Substitutions in a minibinder against a bacterial AMP-binding protein

The target was a bacterial AMP-binding protein, possibly a single domain of it: SSDLYASRLAAHLAARGVTNESIVGVLSERSPDMLIAVLAVLKAGGAYLPLDPAYPKERLSYMLKDSGASLLLTQPGCSAPNFSGETLEVDMTSLASEKAENQ

The starting design was a 64-residue minibinder: MEEKEEDIEEFFKLIKEIEEELERQFKRAKKKGNPKLRRILEYAIAFFKEFIKRSFLEFLGENN

Predicted complex (target, then binder):
């Protein structure tokens, strides 16, 4: 079930241009829902850059700039740092709650 | 209770898949000589190992 959720997100990331060696930041609280986002990045062929919302925003911005990340995935409710690439807010909880569709 | 047991099993399945892919990417980055990508992957692996450790200690109650 979570693997299916990760595969759906990976297809979405691929549609946004994530390919091999693309660097994708994942700004999320440390939770099981984070794993789905991480796996999705890896399934799309990208390299995952972990970003902890507890870090100062300047540190998060530096990590994104230094890594050359092209895309940032954020969890709803997390303040996004300053970032020149594309930011995609992903309701990771929504993906985990596809239980109603999976009957 | 059953839902929590299934969630725990799924959690560790996801962890295993992620670890395997991170190691594959790391080996590839080393082979190709891509030092920036290698350092990003080293950081990701270290971060992920700390996440696993924290999660395991919470199951055992050692961090309470």
């Amino acid at each position: 079930s979570s693997d299916l959720y990760a595969s759906r997100l990976a297809a979405h990331l691929a549609a946004r241009g994530v390919t091999n060696e693309s660097i994708v930041g994942v700004l999320s609280e440390r939770s099981p829902d984070m794993l789905i986002a991480v796996l999705a990045v890896l399934k799309a062929g990208g390299a995952y850059l972990p970003l902890d919302p507890a870090y100062p925003k300047e540190r998060l911005s530096y990590m994104l700039k230094d890594s050359g990340a092209s895309l940032l995935l954020t969890q709803p409710g997390c303040s996004a740092p300053n970032f020149s690439g594309e930011t995609l807010e992903v309701d990771m909880t929504s993906l985990a709650s596809e239980k109603a569709e999976n009957q | 209770m059953e839902e929590k047991e299934e969630d725990i099993e799924e959690f560790f399945k996801l962890i295993k898949e992620i670890e395997e892919e991170l190691e594959r990417q790391f080996k590839r980055a080393k082979k190709k000589g891509n030092p920036k990508l290698r350092r990003i992957l080293e950081y990701a692996i270290a971060f992920f190992k700390e996440f696993i450790k924290r999660s395991f200690l919470e199951f055992l109650g050692e961090n309470n």

The binder laid two helices across the site. The first covered a hydrophobic strip on the target formed by Leu35, Val38, Leu39 and Leu42. The second crossed the target's strand residues Ile23 and Ala47 to Pro50, with Asp66 and Ser67 toward one end and Arg30 toward the other. All structures and outcomes here were computed, and none was measured in an assay. Each round placed substitutions in the parent sequence, meaning the best binder so far, and was compared with it.

1. Our calculations indicated that Ala44Tyr with Phe51Trp strongly disfavored complex formation. In the parent, Ala44 had sat against the target's Tyr48 and Pro50, and Phe51 against its Arg30, Met34 and Leu35. The variant could not be placed reliably on the target. Both side chains had grown, so crowding was plausible, but neither could be blamed alone. The parent was kept.

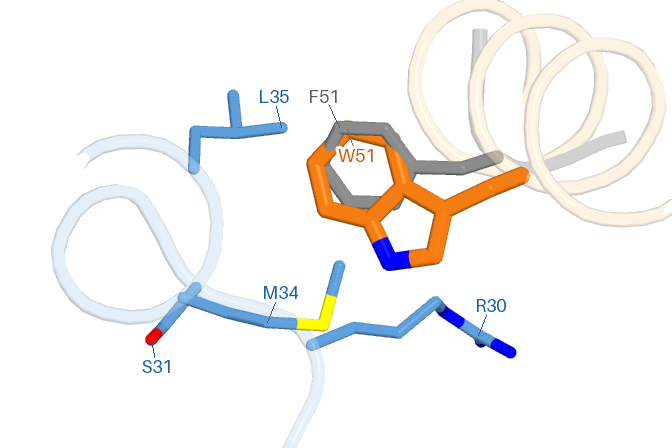
Phe51Trp near target Arg30, Met34 and Leu35, with the old side chain in gray, the new one in orange and target residues in blue. Here and below, any dashes link polar atoms that lie close in one sampled model; a bond that most other predictions lack is treated as absent in the text.

2. For Leu37Lys with Ile40Leu, the model predicted impaired binding. Position 37, in the second helix, gave up packing against target Glu21 for a hydrogen bond to the backbone of target Asn20. Its neighbor at 40 still touched target Ile23 but exchanged Ser67 for Leu49. An exposed hydrogen bond competes with water and may have been poor payment for the lost packing. The parent stood.

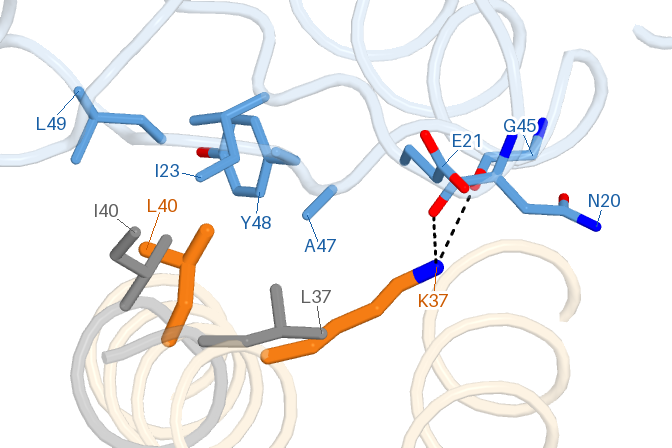
Leu37Lys and Ile40Leu near target Asn20, Glu21, Ile23 and Leu49.

3. Introducing Lys36Tyr and Ile40Phe sharply lowered the predicted affinity. The binder's Lys36 had hydrogen-bonded to the backbone of target Asp66, and both original side chains had touched target Ser67. With aromatic rings on adjacent helical turns, no dependable binding arrangement emerged, leaving the cause uncertain. Both were discarded.

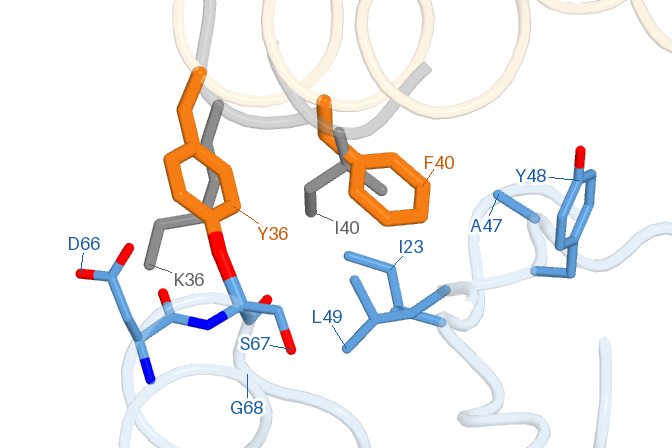
Lys36Tyr and Ile40Phe near target Ile23, Asp66 and Ser67.

4. Put simply, Glu10Thr, Glu21Tyr and Ile40Tyr left the binder predicted to stick about as tightly as before. In the first helix, Thr10 lost the glutamate's hydrogen bonds to target Ser2, while Tyr21 extended its reach from target Leu42 to Leu39 and Lys43. The binder's Tyr40 left target Ile23 but met Leu49 and hydrogen-bonded to Asp66, so an aromatic ring could fit here. Gains and losses may have cancelled, and the parent was retained.

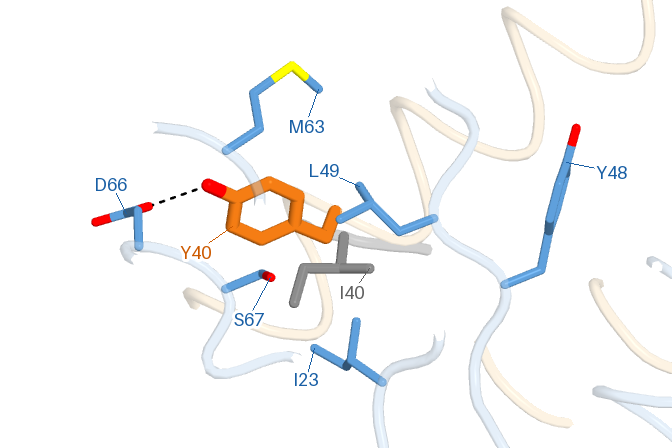
Ile40Tyr near target Ile23, Leu49, Asp66 and Ser67.

5. With Leu37Ile, Leu41Phe and Phe47His, the binder was predicted to engage the target more readily. Its Ile37 kept target Glu21 and added Ile23. At 41, leucine had only grazed target Ala47, whereas phenylalanine rested on both Ala47 and Leu42. The binder's His47 touched target Pro50 as its predecessor had. Fuller hydrophobic packing in the second helix was a likely reason, though no substitution was tested alone. This variant became the parent sequence.

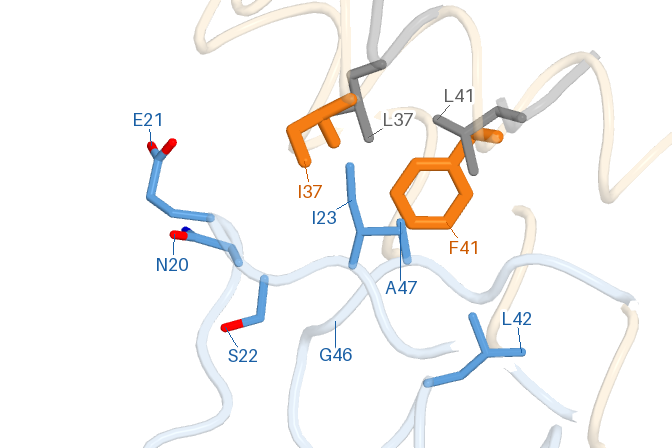
Leu37Ile and Leu41Phe near target Glu21, Ile23, Leu42 and Ala47.

6. The takeaway for Glu21Ala with Phe51Asp was that predicted binding improved. The binder's Ala21 kept target Leu42 but released Leu39, which its Leu14 picked up. Position 51 gave up target Met34 and Leu35 and formed a salt bridge with target Arg30, while binder Arg54 paired with target Asp52. Matching charges at this edge may have outweighed the lost ring, although the alanine could also have contributed. Both were carried into the new parent.

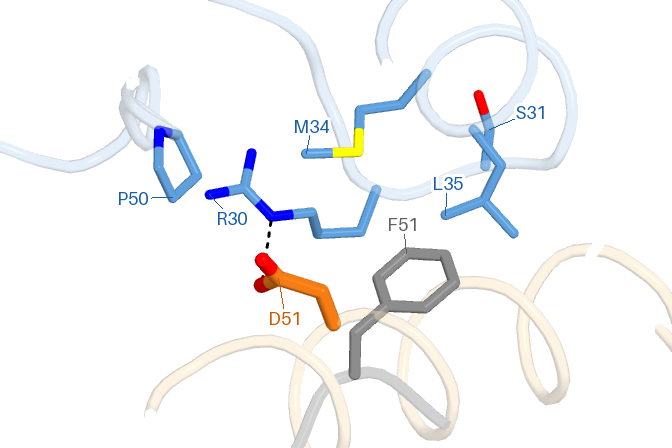
Phe51Asp near target Arg30, Met34 and Leu35.

7. By our calculations, Ile40Lys with Phe59Val weighed heavily against complex formation. The binder's Ile40 had nestled among target Ile23, Ala47, Leu49 and Ser67, and lysine retained only Ile23. At the end of the second helix, Val59 lost the phenylalanine's hold on target Pro32. A charge in a largely nonpolar patch and a shortened side chain could each have been costly. The parent was unchanged.

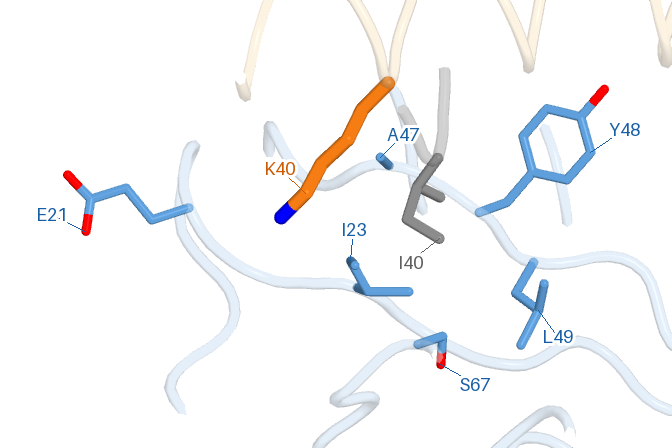
Ile40Lys near target Ile23, Ala47, Leu49 and Ser67.

8. Modelling Asp51Trp with Ser55Val gave weaker binding. The binder's Trp51 regained target Met34 and Leu35 but could not form the salt bridge to Arg30, and the pairing of binder Arg54 with target Asp52 also disappeared. Valine at 55 lost the serine's hydrogen bond to the backbone of target Ser31, along with its packing. Added hydrophobic bulk apparently did not replace these polar interactions, and neither substitution was kept.

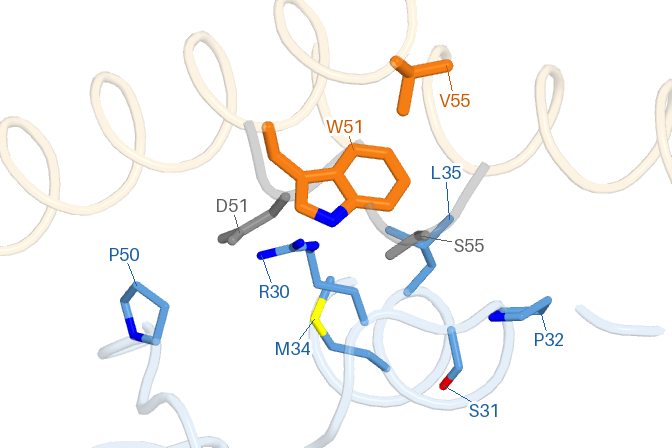
Asp51Trp and Ser55Val near target Arg30, Ser31, Met34 and Leu35.

9. Bringing in Glu17Arg, Ile37Leu and Phe59His cut the predicted affinity severely. The binder's Arg17 turned a repulsion from target Asp3 into a salt bridge, but came close to the positive target Lys43. Its Leu37 lost target Glu21, and His59 slipped off target Pro32. Packing of binder Ile40 on target Ala47 and binder Phe41 on target Leu42 also lapsed. These losses seemingly outweighed the new charge pair, so the parent stayed.

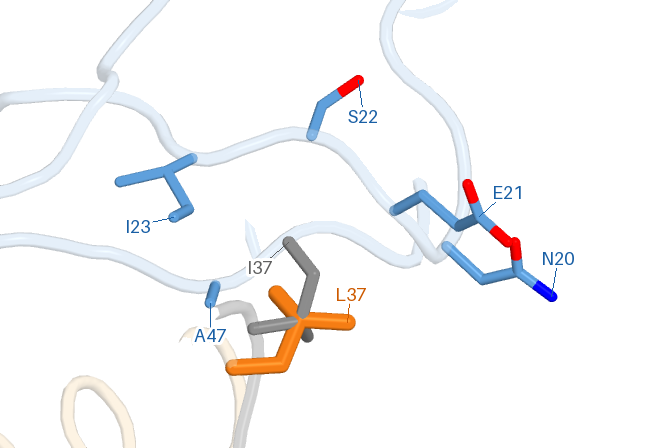
Ile37Leu near target Glu21, Ile23 and Ala47.

10. In short, Ile18Leu with Ala21Leu left the computed grip about the same. The binder's Leu18 covered target Leu35, Val38 and Leu39 just as isoleucine had, and Leu21 added target Lys43 to its contact with Leu42. This stretch of the first helix seemed tolerant of different aliphatic shapes. With no clear gain, the parent was retained.

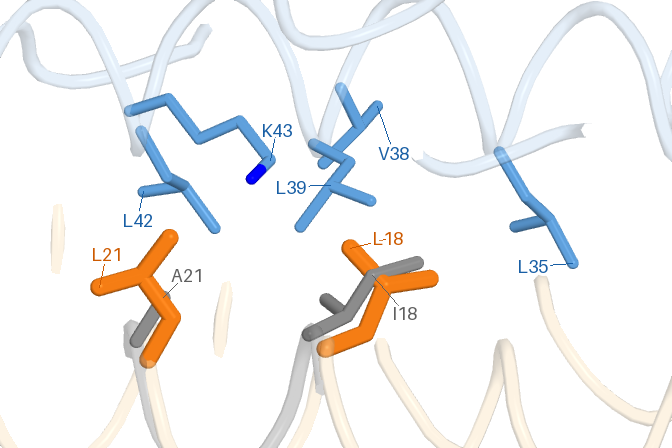
Ile18Leu and Ala21Leu near target Leu35, Val38, Leu39, Leu42 and Lys43.

11. Carrying Leu22Trp and Ala44Val, the binder was expected to bind far less readily. Its Leu22 had rested on target Leu42 and Tyr48, which tryptophan merely brushed. Its Val44 still met target Tyr48, but neighboring Ile37 and Ile40 lost target Glu21 and Ala47, respectively. As in round 1, enlarging position 44 may have lifted the helix, though again a tryptophan substitution confounded the comparison. Both were dropped.

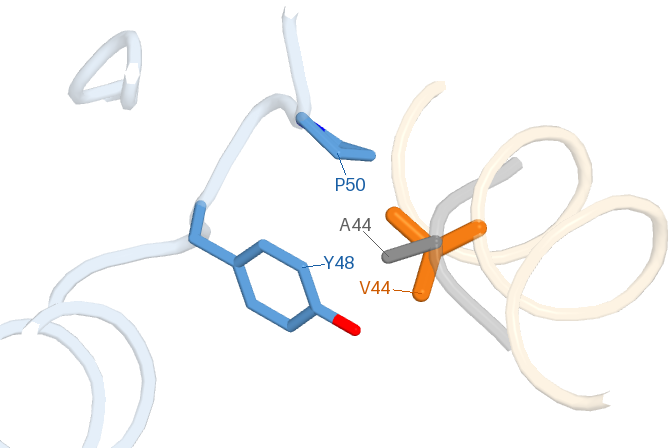
Ala44Val near target Tyr48 and Pro50.

12. For Lys32His with Phe59Trp, the upshot was that predicted binding deteriorated. At the end of the first helix, Lys32 had lightly touched target Asn20 and Glu21, and histidine made no lasting contact. The binder's Trp59 lay on target Pro32 just as phenylalanine had. These small differences did not clearly explain the result. The parent stood.

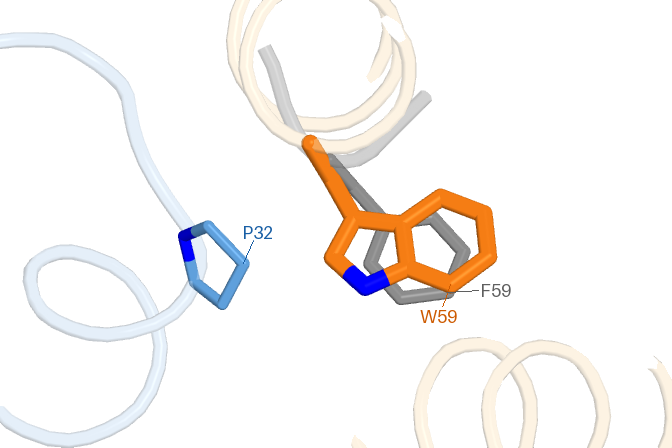
Phe59Trp near target Pro32.

13. Our calculations suggested that Ile37Met, Phe48Tyr and Arg54Lys together disfavored the complex. The binder's Met37 kept target Glu21 and Ile23 and added Ala47, while position 48 remained marginal to the interface. Its Lys54 still touched target Arg30 but lacked the salt bridge to Asp52. Losing that bridge may have mattered, as might methionine's greater flexibility. None was carried forward.

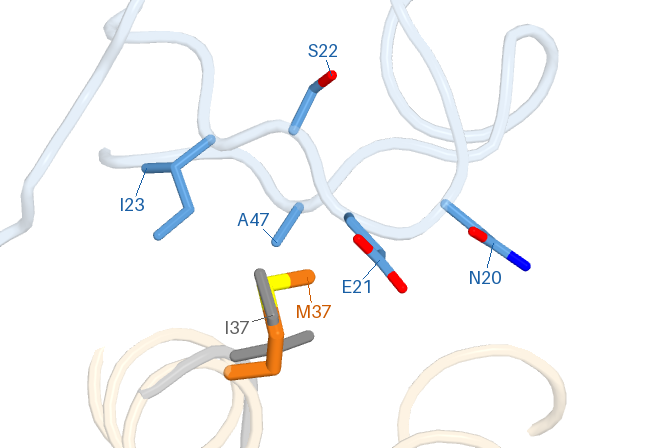
Ile37Met near target Glu21, Ile23 and Ala47.

14. The model's answer for Leu14Met with Ile37Leu was poorer binding. The binder's Met14 kept target Leu35 but traded Ser2 and Leu39 for Ile36. As in round 9, Leu37 lost target Glu21, and binder Ile40 and Phe41 lost target Ala47 and Leu42, respectively. That repetition suggested that isoleucine's branching near the backbone helped seat this part of the helix. The parent was kept.

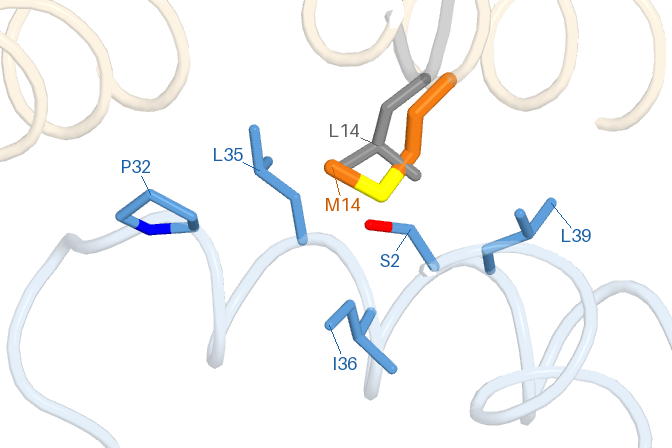
Leu14Met near target Ser2, Leu35, Ile36 and Leu39.

15. Introducing Leu14Val and Ala21Pro reduced the computed affinity. The shorter valine reached target Leu35 but no longer Ser2 or Leu39. The binder's Pro21 still touched target Leu42, but proline lacks the backbone NH that a helix uses for hydrogen bonding. Distortion might explain why binder Leu22 lost target Tyr48 and binder Phe41 lost target Leu42. The parent remained.

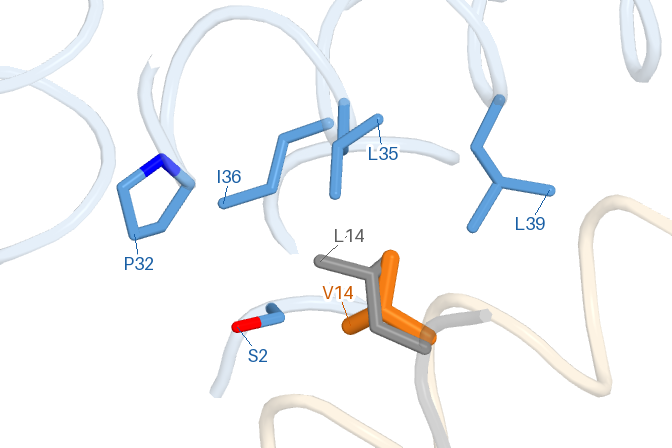
Leu14Val near target Ser2, Leu35 and Leu39.

16. Simply put, Phe11Leu, Arg28Ser and Lys36Gln loosened the binder's predicted hold. Its Phe11 had covered target Pro32 and Leu35, whereas leucine only skimmed Leu35. Position 28 had no stable contact either way. The binder's Gln36 hydrogen-bonded to the backbone of target Asp66 and Ser67 but left Ile23. Lost nonpolar contact may have cost more than the hydrogen bonds returned, and the variant was set aside.

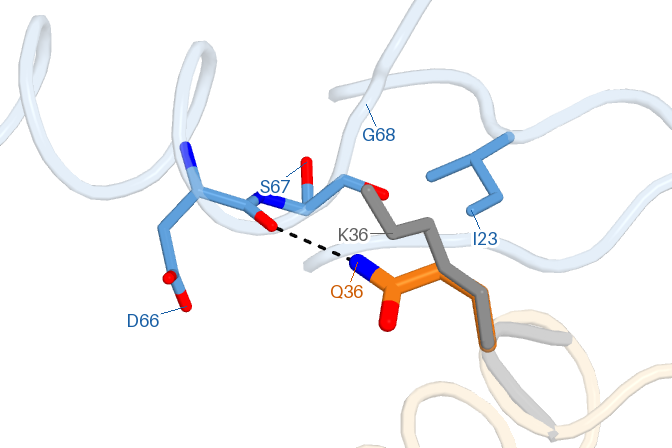
Lys36Gln near target Ile23, Asp66 and Ser67.

17. Given Ile40Ser and Phe41Ala, the binder was modelled as binding much less readily. Its Ser40 hydrogen-bonded to the backbone of target Tyr48 and kept Ile23, but surrendered Ala47, Leu49 and Ser67. Its Ala41 no longer reached target Leu42 or Ala47. Shrinking both side chains probably hollowed out the middle of the interface. The parent was retained.

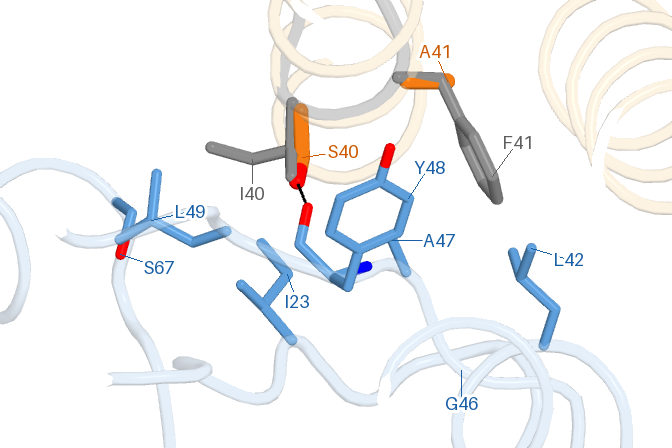
Ile40Ser and Phe41Ala near target Ile23, Leu42, Ala47, Tyr48 and Leu49.

18. The lesson of Asp7Glu with Glu58Thr was that predicted binding improved. Position 7, early in the first helix, stayed clear of the target. The binder's Thr58 kept the glutamate's contact with target Ser31 and added a hydrogen bond to the backbone of Arg30. That bond was a plausible source of the gain, though an indirect effect of Glu7 could not be excluded. Both were adopted.

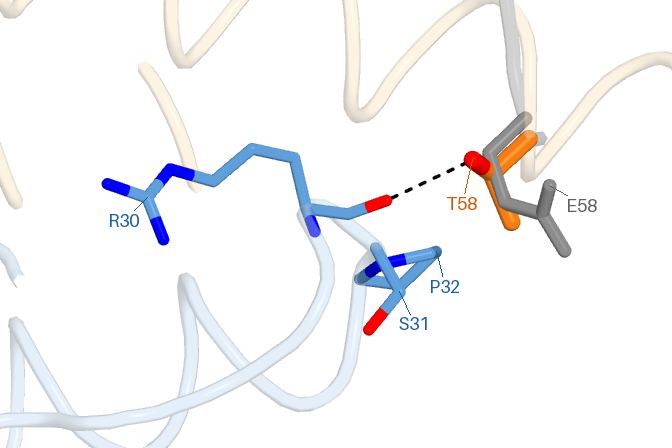
Glu58Thr near target Arg30, Ser31 and Pro32.

The best design combined the substitutions from rounds 5, 6 and 18. It was predicted to bind far better than the starting design, with a confidently modelled interface: MEEKEEEIEEFFKLIKEIEEALERQFKRAKKKGNPKIRRIFEYAIAHFKEDIKRSFLTFLGENN

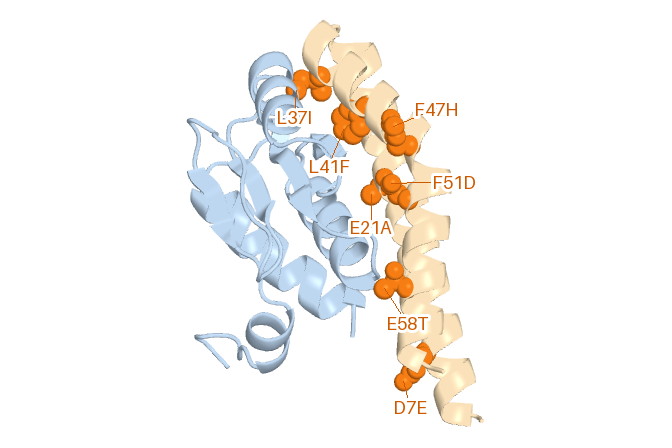
The final complex, with the target in pale blue, the binder in pale orange and side chains that differ from the start as orange spheres.

Because substitutions always came in groups, the preferences at single positions remained inferences. Along the first helix, the predictions favored nonpolar cover for the target's Pro32-to-Leu42 surface: Phe11, Leu14, isoleucine or leucine at 18, and Leu22, with alanine sufficient at 21. In the second helix they favored Ile37, Ile40 and Phe41 over target Ile23, Leu42 and Ala47, a small Ala44 against target Tyr48, and Phe59 on target Pro32.

At the polar edge, the predictions favored binder Asp51 opposite target Arg30, binder Arg54 opposite target Asp52, and small hydroxyl side chains at 55 and 58 to hydrogen-bond with the target backbone. They argued against shrinking the hydrophobic anchors, putting lysine at 37 or 40, enlarging position 44, placing proline within the first helix, and exchanging the polar pairs for hydrophobic bulk.